Client: My target is 30S ribosomal protein S9 from Chloroflexota. The site mixes arginine, lysine and acidic residues with a few hydrophobic side chains. How does a 65-residue minibinder satisfy those charges while covering the nonpolar surface between them?

The target sequence is: MNQYYEGIGRRKQSTARVRVMSGSGKFVVNEREVEEYFGRISDMESIMRPFKAIDRDRATFDVSVKVSGGGVTGQSESVRLGLSRAFVKMDETNLHVLRKEDLLTRDARVKERKKPGLKRARKAPTYTKR

The starting binder is: GDDPEEENGVRLIEVYTWPDEHGNWVYVLVYIDKDGNERHFMVTSPTPLSLAQMRRLVFERARQQ

In silico complex, binder last:
Amino acid sequence: MNQYYEGIGRRKQSTARVRVMSGSGKFVVNEREVEEYFGRISDMESIMRPFKAIDRDRATFDVSVKVSGGGVTGQSESVRLGLSRAFVKMDETNLHVLRKEDLLTRDARVKERKKPGLKRARKAPTYTKR
Amino acid sequence: GDDPEEENGVRLIEVYTWPDEHGNWVYVLVYIDKDGNERHFMVTSPTPLSLAQMRRLVFERARQQ
Repeated sequence: MNQYYEGIGRRKQSTARVRVMSGSGKFVVNEREVEEYFGRISDMESIMRPFKAIDRDRATFDVSVKVSGGGVTGQSESVRLGLSRAFVKMDETNLHVLRKEDLLTRDARVKERKKPGLKRARKAPTYTKR
Repeated sequence: GDDPEEENGVRLIEVYTWPDEHGNWVYVLVYIDKDGNERHFMVTSPTPLSLAQMRRLVFERARQQ
């Protein structure tokens, strides 16, 4: 068995455990083909977003998912998040594109202070906002 | 707090965290380095990290650059 990368995604009441490995395009959700499990086109498009973000063909991976809880849309979102997390574990350089596409959830304890991206050197080191 | 948010222009700007299959916590720490470039790295911890701990990791990483 090839090495796999696992990501756990949780959305609303749904939890997905996603395992990704090199393969030939096999994509199984709860022992069913992904197209059988997620009948809505919007859910399939949602699940495919991480592949597009990292510019990789689904056909080069095998994916195995166990998902439970919530409704179908919550489950598809959980799978998407789990896929994204697995891709970061697989290759840390994927972080940039997955982050840009909002395919990862941020830790709320860290807040970007007001946009420091102005051209002028509005501030080199930050002051606090106080 | 008293913990510094910045050291020599280096600051933590974003964190992603999730549990792994071994019960550890994965952290992806995104920071600005001393030259103003955005960088990131991944660490795994058996226990949740505090914000202060995450900042210390970033400062240590940046010093190695």

Consultant: At the outset, its three strands lie against a helical patch and a loop of the target. All structures and outcomes here are computed, and none has been checked by experiment. Each round mutates the template, meaning the best binder so far, and is judged against it.

Client: Does the binder bind the target better with E14->D/L49->Y?

Consultant: Yes, it is predicted to, and this becomes the template. On the first strand, D14 keeps the salt bridges that glutamate made with target R99 and R106. Loop position 49 keeps its backbone hydrogen bond to target R109. With so little changed, the contacts don't explain the gain.

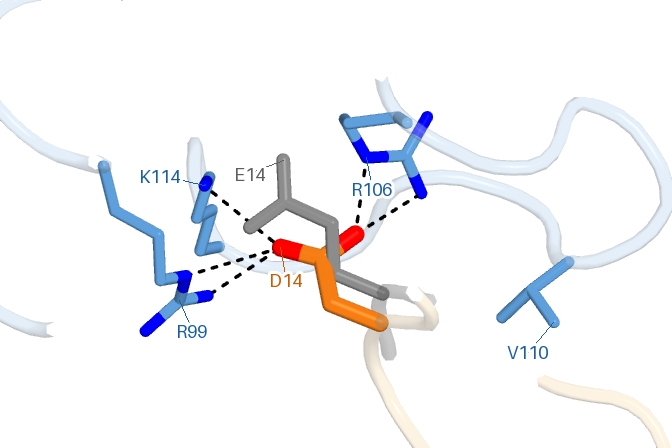
E14->D near target R99, R106, V110 and K114, with the old side chain gray, the new one orange and target residues blue. Each close-up shows one of several predicted models, with close polar atoms joined by dashes; the description keeps to bonds found in a majority of the models.

Client: True or false: relative to the template, L12->M/E38->Q would favor binding.

Consultant: False; it is predicted to disfavor binding heavily, leaving no reliable docking arrangement. L12, on the first strand, rested against target V110, and E38, on the third, paired with target R99. Glutamine removes that charge and methionine is more flexible than leucine, but neither can be blamed alone.

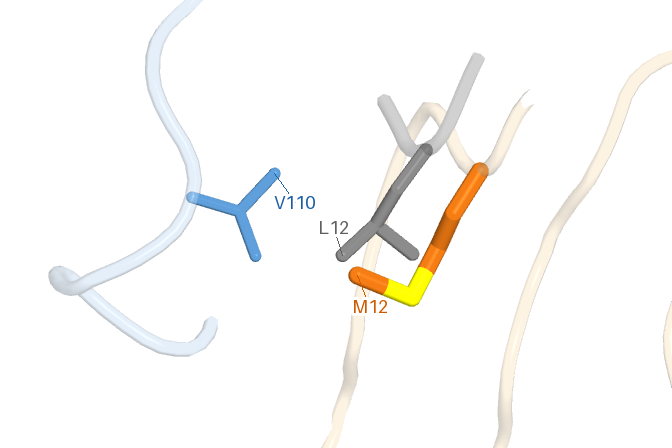
L12->M beside target V110.

Client: What's R11->Q/V15->R likely to do to binding?

Consultant: Likely diminish it greatly; the binder can't be placed with confidence. R11 had no lasting target contact, but V15 made a backbone-to-backbone hydrogen bond with target D107 and touched V110. A long, charged arginine may fit poorly where a compact valine supported that pairing.

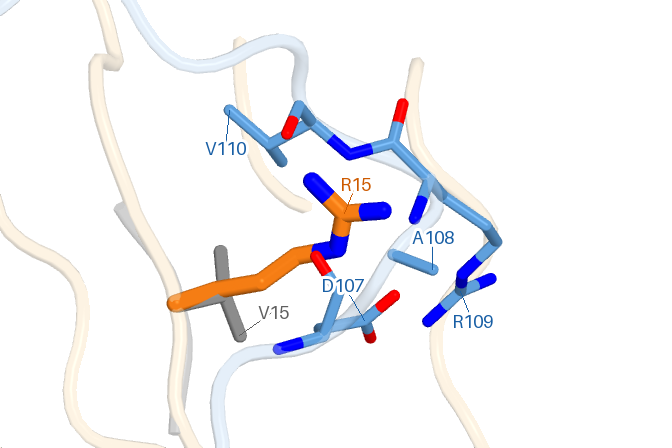
V15->R, overlaid on the earlier design's pose, with target D107, A108, R109 and V110.

Client: Would the E21->S/E38->D variant outcompete the template?

Consultant: Yes, plausibly by a wide margin, so both mutations carry forward. Loop residue E21 bonded to target Y4 and R19, but sat close to the like charge of target E6. Serine gives up the Y4 and R19 contacts, keeps the backbone hydrogen bond to E6 and adds another. D38 loses the salt bridge to target R99. I infer that trading repulsion for a hydrogen bond helps, though the two mutations aren't separated.

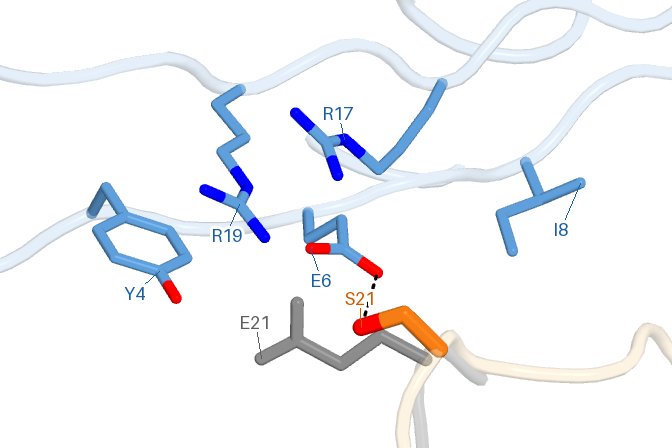
E21->S among target Y4, E6, I8, R17 and R19.

Client: Predict the direction in which D14->N/V15->E shifts affinity.

Consultant: Downward; affinity likely drops steeply, and no dependable complex emerges. Asparagine lacks the charge that D14 offered target R99 and R106, while glutamate would bring an acid close to target D107. Either could be responsible.

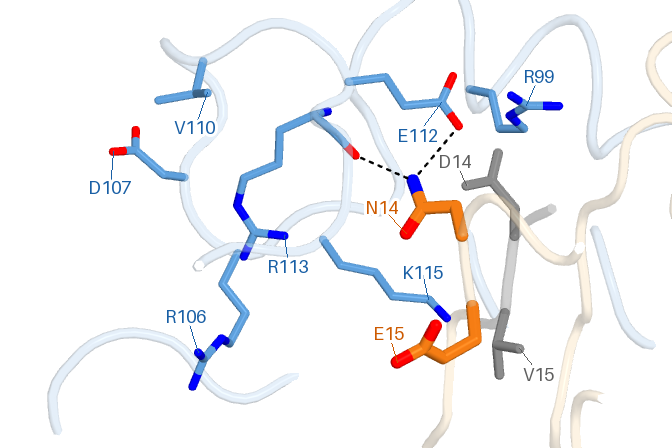
D14->N/V15->E with target R99, R106, D107, V110, E112, R113 and K115.

Client: Give me a call on D14->Y/V15->Y: keep, cut, or indifferent?

Consultant: Cut; predicted binding is far worse, and the binder's position becomes uncertain. Tyrosine can't replace the salt bridges to target R99 and R106, and two bulky rings may crowd the backbone pairing with target D107.

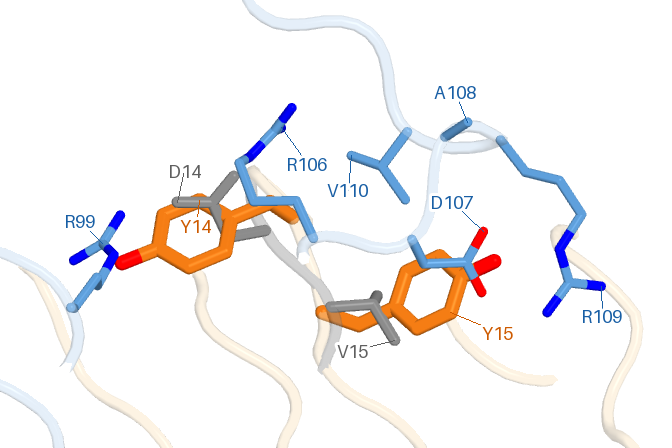
D14->Y/V15->Y, overlaid on the earlier design's pose, with target R99, R106, D107, A108, R109 and V110.

Client: Is binding any better with V28->W/L51->M?

Consultant: No, it is predicted to be much worse. V28, on the second strand, sat against target L95; tryptophan meets target V88 and E92 instead. Helix position 51 gains closer contact with target R109 and V110, but binder Y16 loses target L95, and binder M42 loses target V88 and K89. The large ring may be displacing its neighbors.

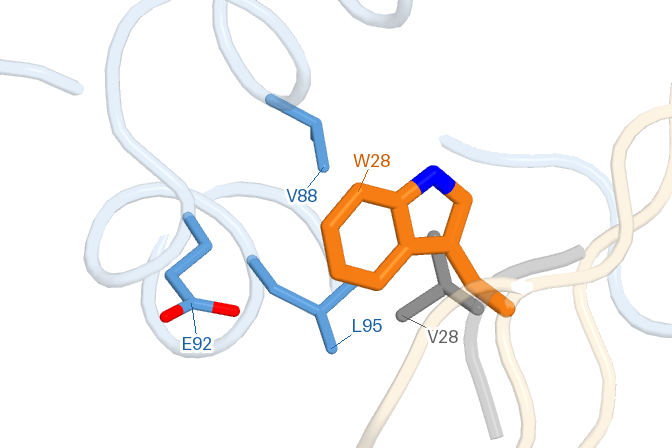
V28->W near target V88, E92 and L95.

Client: True or false: F41->V/M54->A would favor binding over the template.

Consultant: True, as modelled, and this is the new template. F41, on the third strand, only grazed target E92, and helix residue M54 only grazed target D107 and R109. Neither replacement makes steady contact, so the benefit seems indirect, perhaps from the binder settling differently.

Binder V30 now meets target R99, binder L51 meets target R109, and binder H40 bonds to target E92's side chain instead of its backbone. Meanwhile, binder L12 and Y16 pull away from target V110 and L95, respectively.

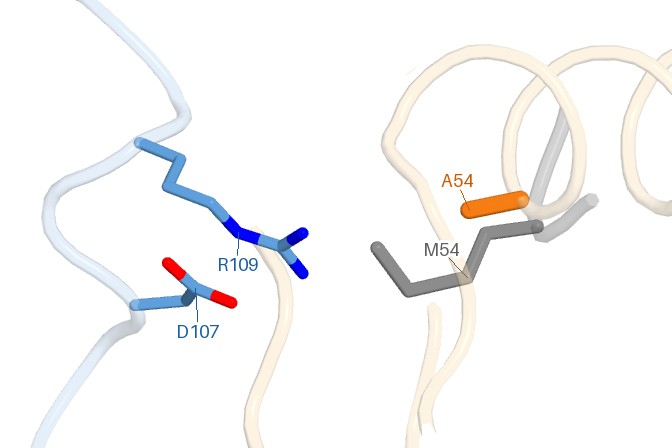
M54->A near target D107 and R109.

Client: What's E5->V/S21->Y likely to do?

Consultant: Likely diminish binding. Loop position 5 has no regular target contact either way. Y21 lies against target E6, I8 and R17 but loses both of serine's hydrogen bonds to E6, suggesting that those bonds are worth more than added surface.

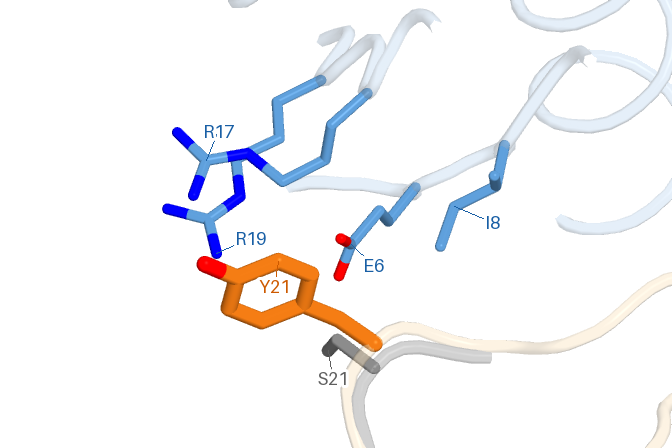
S21->Y with target E6, I8, R17 and R19.

Client: Would D14->E/V26->E outcompete the template?

Consultant: No, plausibly it would lose. On the second strand, E26 forms a salt bridge with target K89, which valine hardly reached. But E14 bridges only to target R99, and binder Y16 loses its hydrogen bond to that arginine. Glutamate reached both R99 and R106 in the starting binder, so any drawback from its length seems to depend on its surroundings.

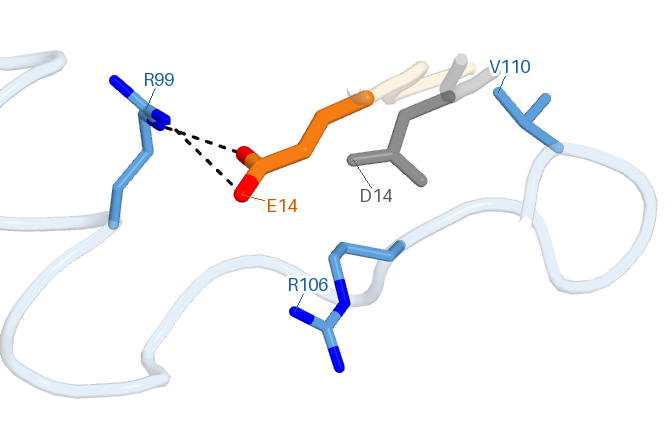
D14->E with target R99, R106 and V110.

Client: Which way does D38->E/M42->V shift affinity?

Consultant: Neither way; affinity is likely about unchanged, and the template stays. E38 restores the salt bridge to target R99, while the shorter V42, on the third strand, keeps target E92 but loses K89. The effects may cancel, or both may be small.

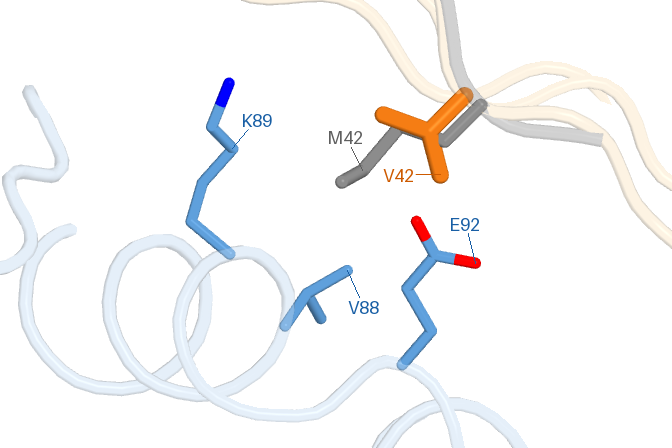
M42->V near target V88, K89 and E92.

Client: Keep, cut, or indifferent on L12->F/V30->L?

Consultant: Cut; modelled binding worsens sharply, with no trustworthy placement. L12 only skimmed target V110, while V30, on the second strand, leaned on target R99. Both replacements are larger, and leucine might crowd an arginine that binder D14 and Y16 also hold.

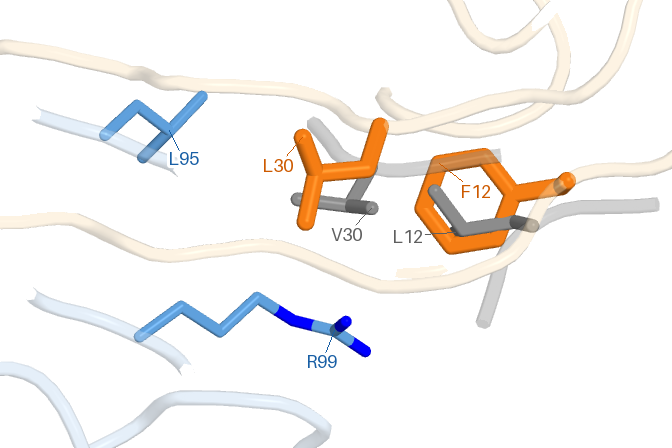
V30->L/L12->F with target L95 and R99.

Client: Does D14->M/W18->E improve binding?

Consultant: No, the prediction is far worse, and the docking is unresolved. Methionine removes the charge facing target R99 and R106. W18, on the first strand, lay against target R85 and K89; glutamate suits their charge but probably can't cover their long side chains as a broad ring does.

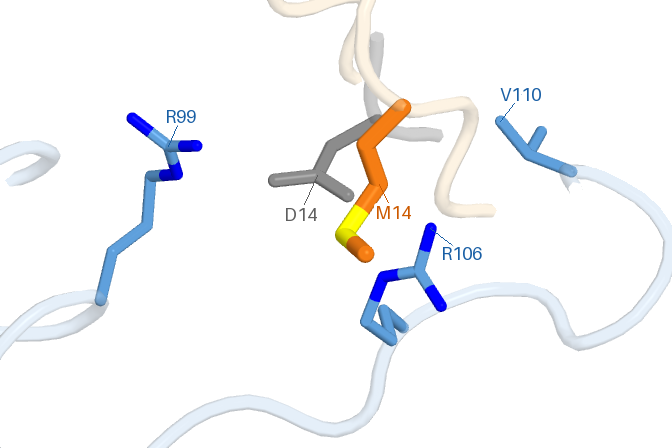
D14->M, overlaid on the earlier design's pose, with target R99, R106 and V110.

Client: True or false: P19->V/H40->F would favor binding.

Consultant: False; it is expected to disfavor binding strongly. Position 19, on the first strand, just brushes target I8 either way. F40 touches target E92, L95 and H96 but cannot make histidine's hydrogen bond to E92, and binder V30 loses target R99. The missing polar bond is a plausible cause.

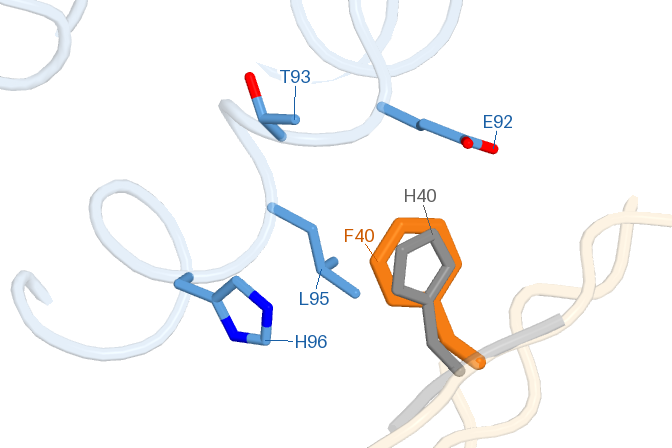
H40->F among target E92, T93, L95 and H96.

Client: What's Y49->I/L51->Y likely to do to binding?

Consultant: Likely diminish it a great deal. Position 49 loses its backbone hydrogen bond to target R109, and position 51 moves from R109 to target V110. Leucine and tyrosine both supported that bond, so branched isoleucine, or the larger neighbor at 51, may shift the loop.

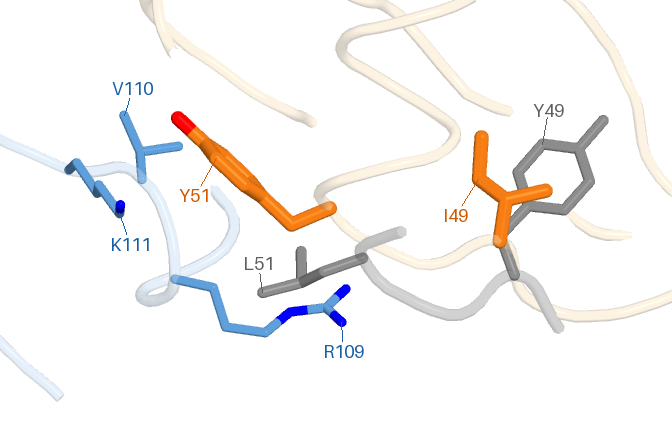
L51->Y/Y49->I with target R109, V110 and K111.

Client: Would I13->V/V28->F outcompete the template?

Consultant: No, plausibly it would lose badly. On the first strand, position 13 trades faint contacts with target R99, R106 and V110 for one with R113. F28, like tryptophan earlier, leaves target L95 for V88 and E92, and binder V30 loses target R99. The repetition suggests that position 28 lacks room for a ring.

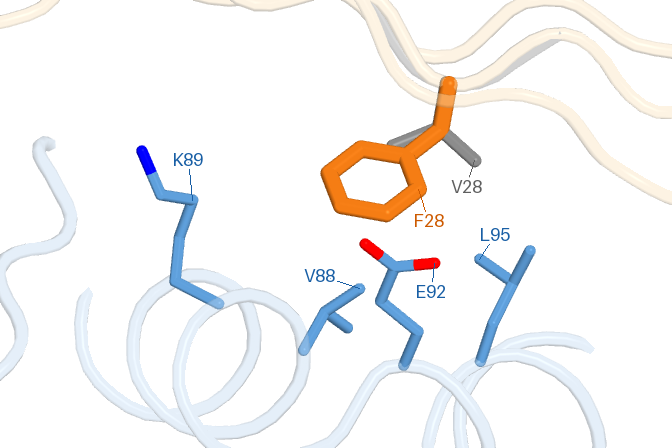
V28->F near target V88, K89, E92 and L95.

Client: Predict the direction of affinity with T17->D/H40->M.

Consultant: Downward; affinity likely plunges, and no convincing complex forms. T17, on the first strand, sat at the fringe of target R85 and D107, and aspartate could repel the latter. Methionine, like phenylalanine, cannot supply H40's hydrogen bond to target E92.

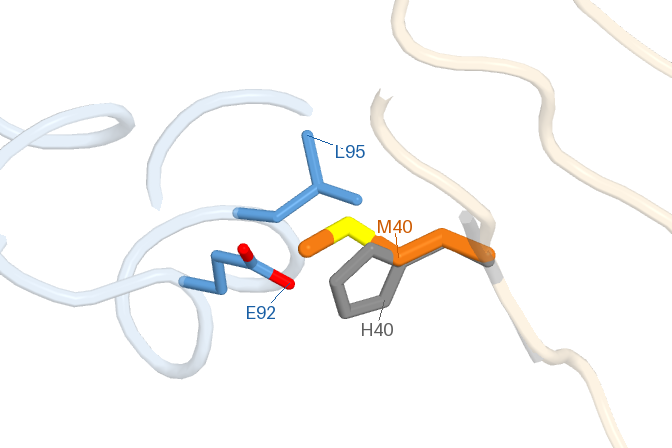
H40->M, overlaid on the earlier design's pose, with target E92 and L95.

Client: Give me a call on E5->P/D38->S.

Consultant: Indifferent; predicted binding is essentially flat, so the template stands. Position 5 still has no persistent target contact, and serine, like aspartate, scarcely reaches target R99. Charge at 38 appears dispensable here, which also cautions against blaming E38->Q alone for the earlier loss.

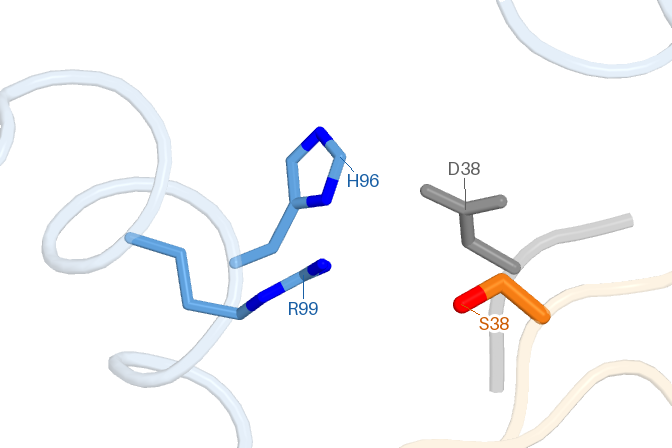
D38->S near target H96 and R99.

Client: Which design comes out best overall?

Consultant: The one carrying E14->D/E21->S/E38->D/F41->V/L49->Y/M54->A. It is predicted to bind far better than the starting binder, with a confidently modelled interface.

Its sequence is: GDDPEEENGVRLIDVYTWPDSHGNWVYVLVYIDKDGNDRHVMVTSPTPYSLAQARRLVFERARQQ

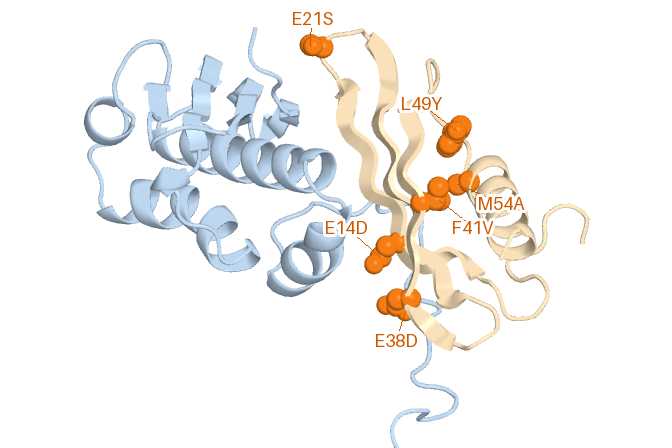
The whole final complex, with the target pale blue, the binder pale orange and side chains that differ from the start as orange spheres.

Client: So what does this target want from a binder?

Consultant: The mutations came in pairs, so single-position lessons are inferences. Along the binder's first strand, the predictions favor an acid at 14, preferably aspartate, between target R99 and R106, and a compact valine at 15 pairing its backbone with target D107. Aromatic Y16 bonds to target R99 and covers L104 through R106, while W18 covers target R85 and K89.

Around that strand, they favor small, polar S21 facing target E6, valines at 28 and 30 against target L95 and R99, and a hydrogen-bonding histidine at 40 for target E92. Y49 and L51 hold target R109, and smaller side chains suit 41 and 54 as a pair. Positions 5, 38 and 42 look more tolerant.

They disfavor removing the charge at 14, putting charge or bulk at 15, placing an acid or a large ring at 21, forcing aromatics into 28, and making 40 purely hydrophobic.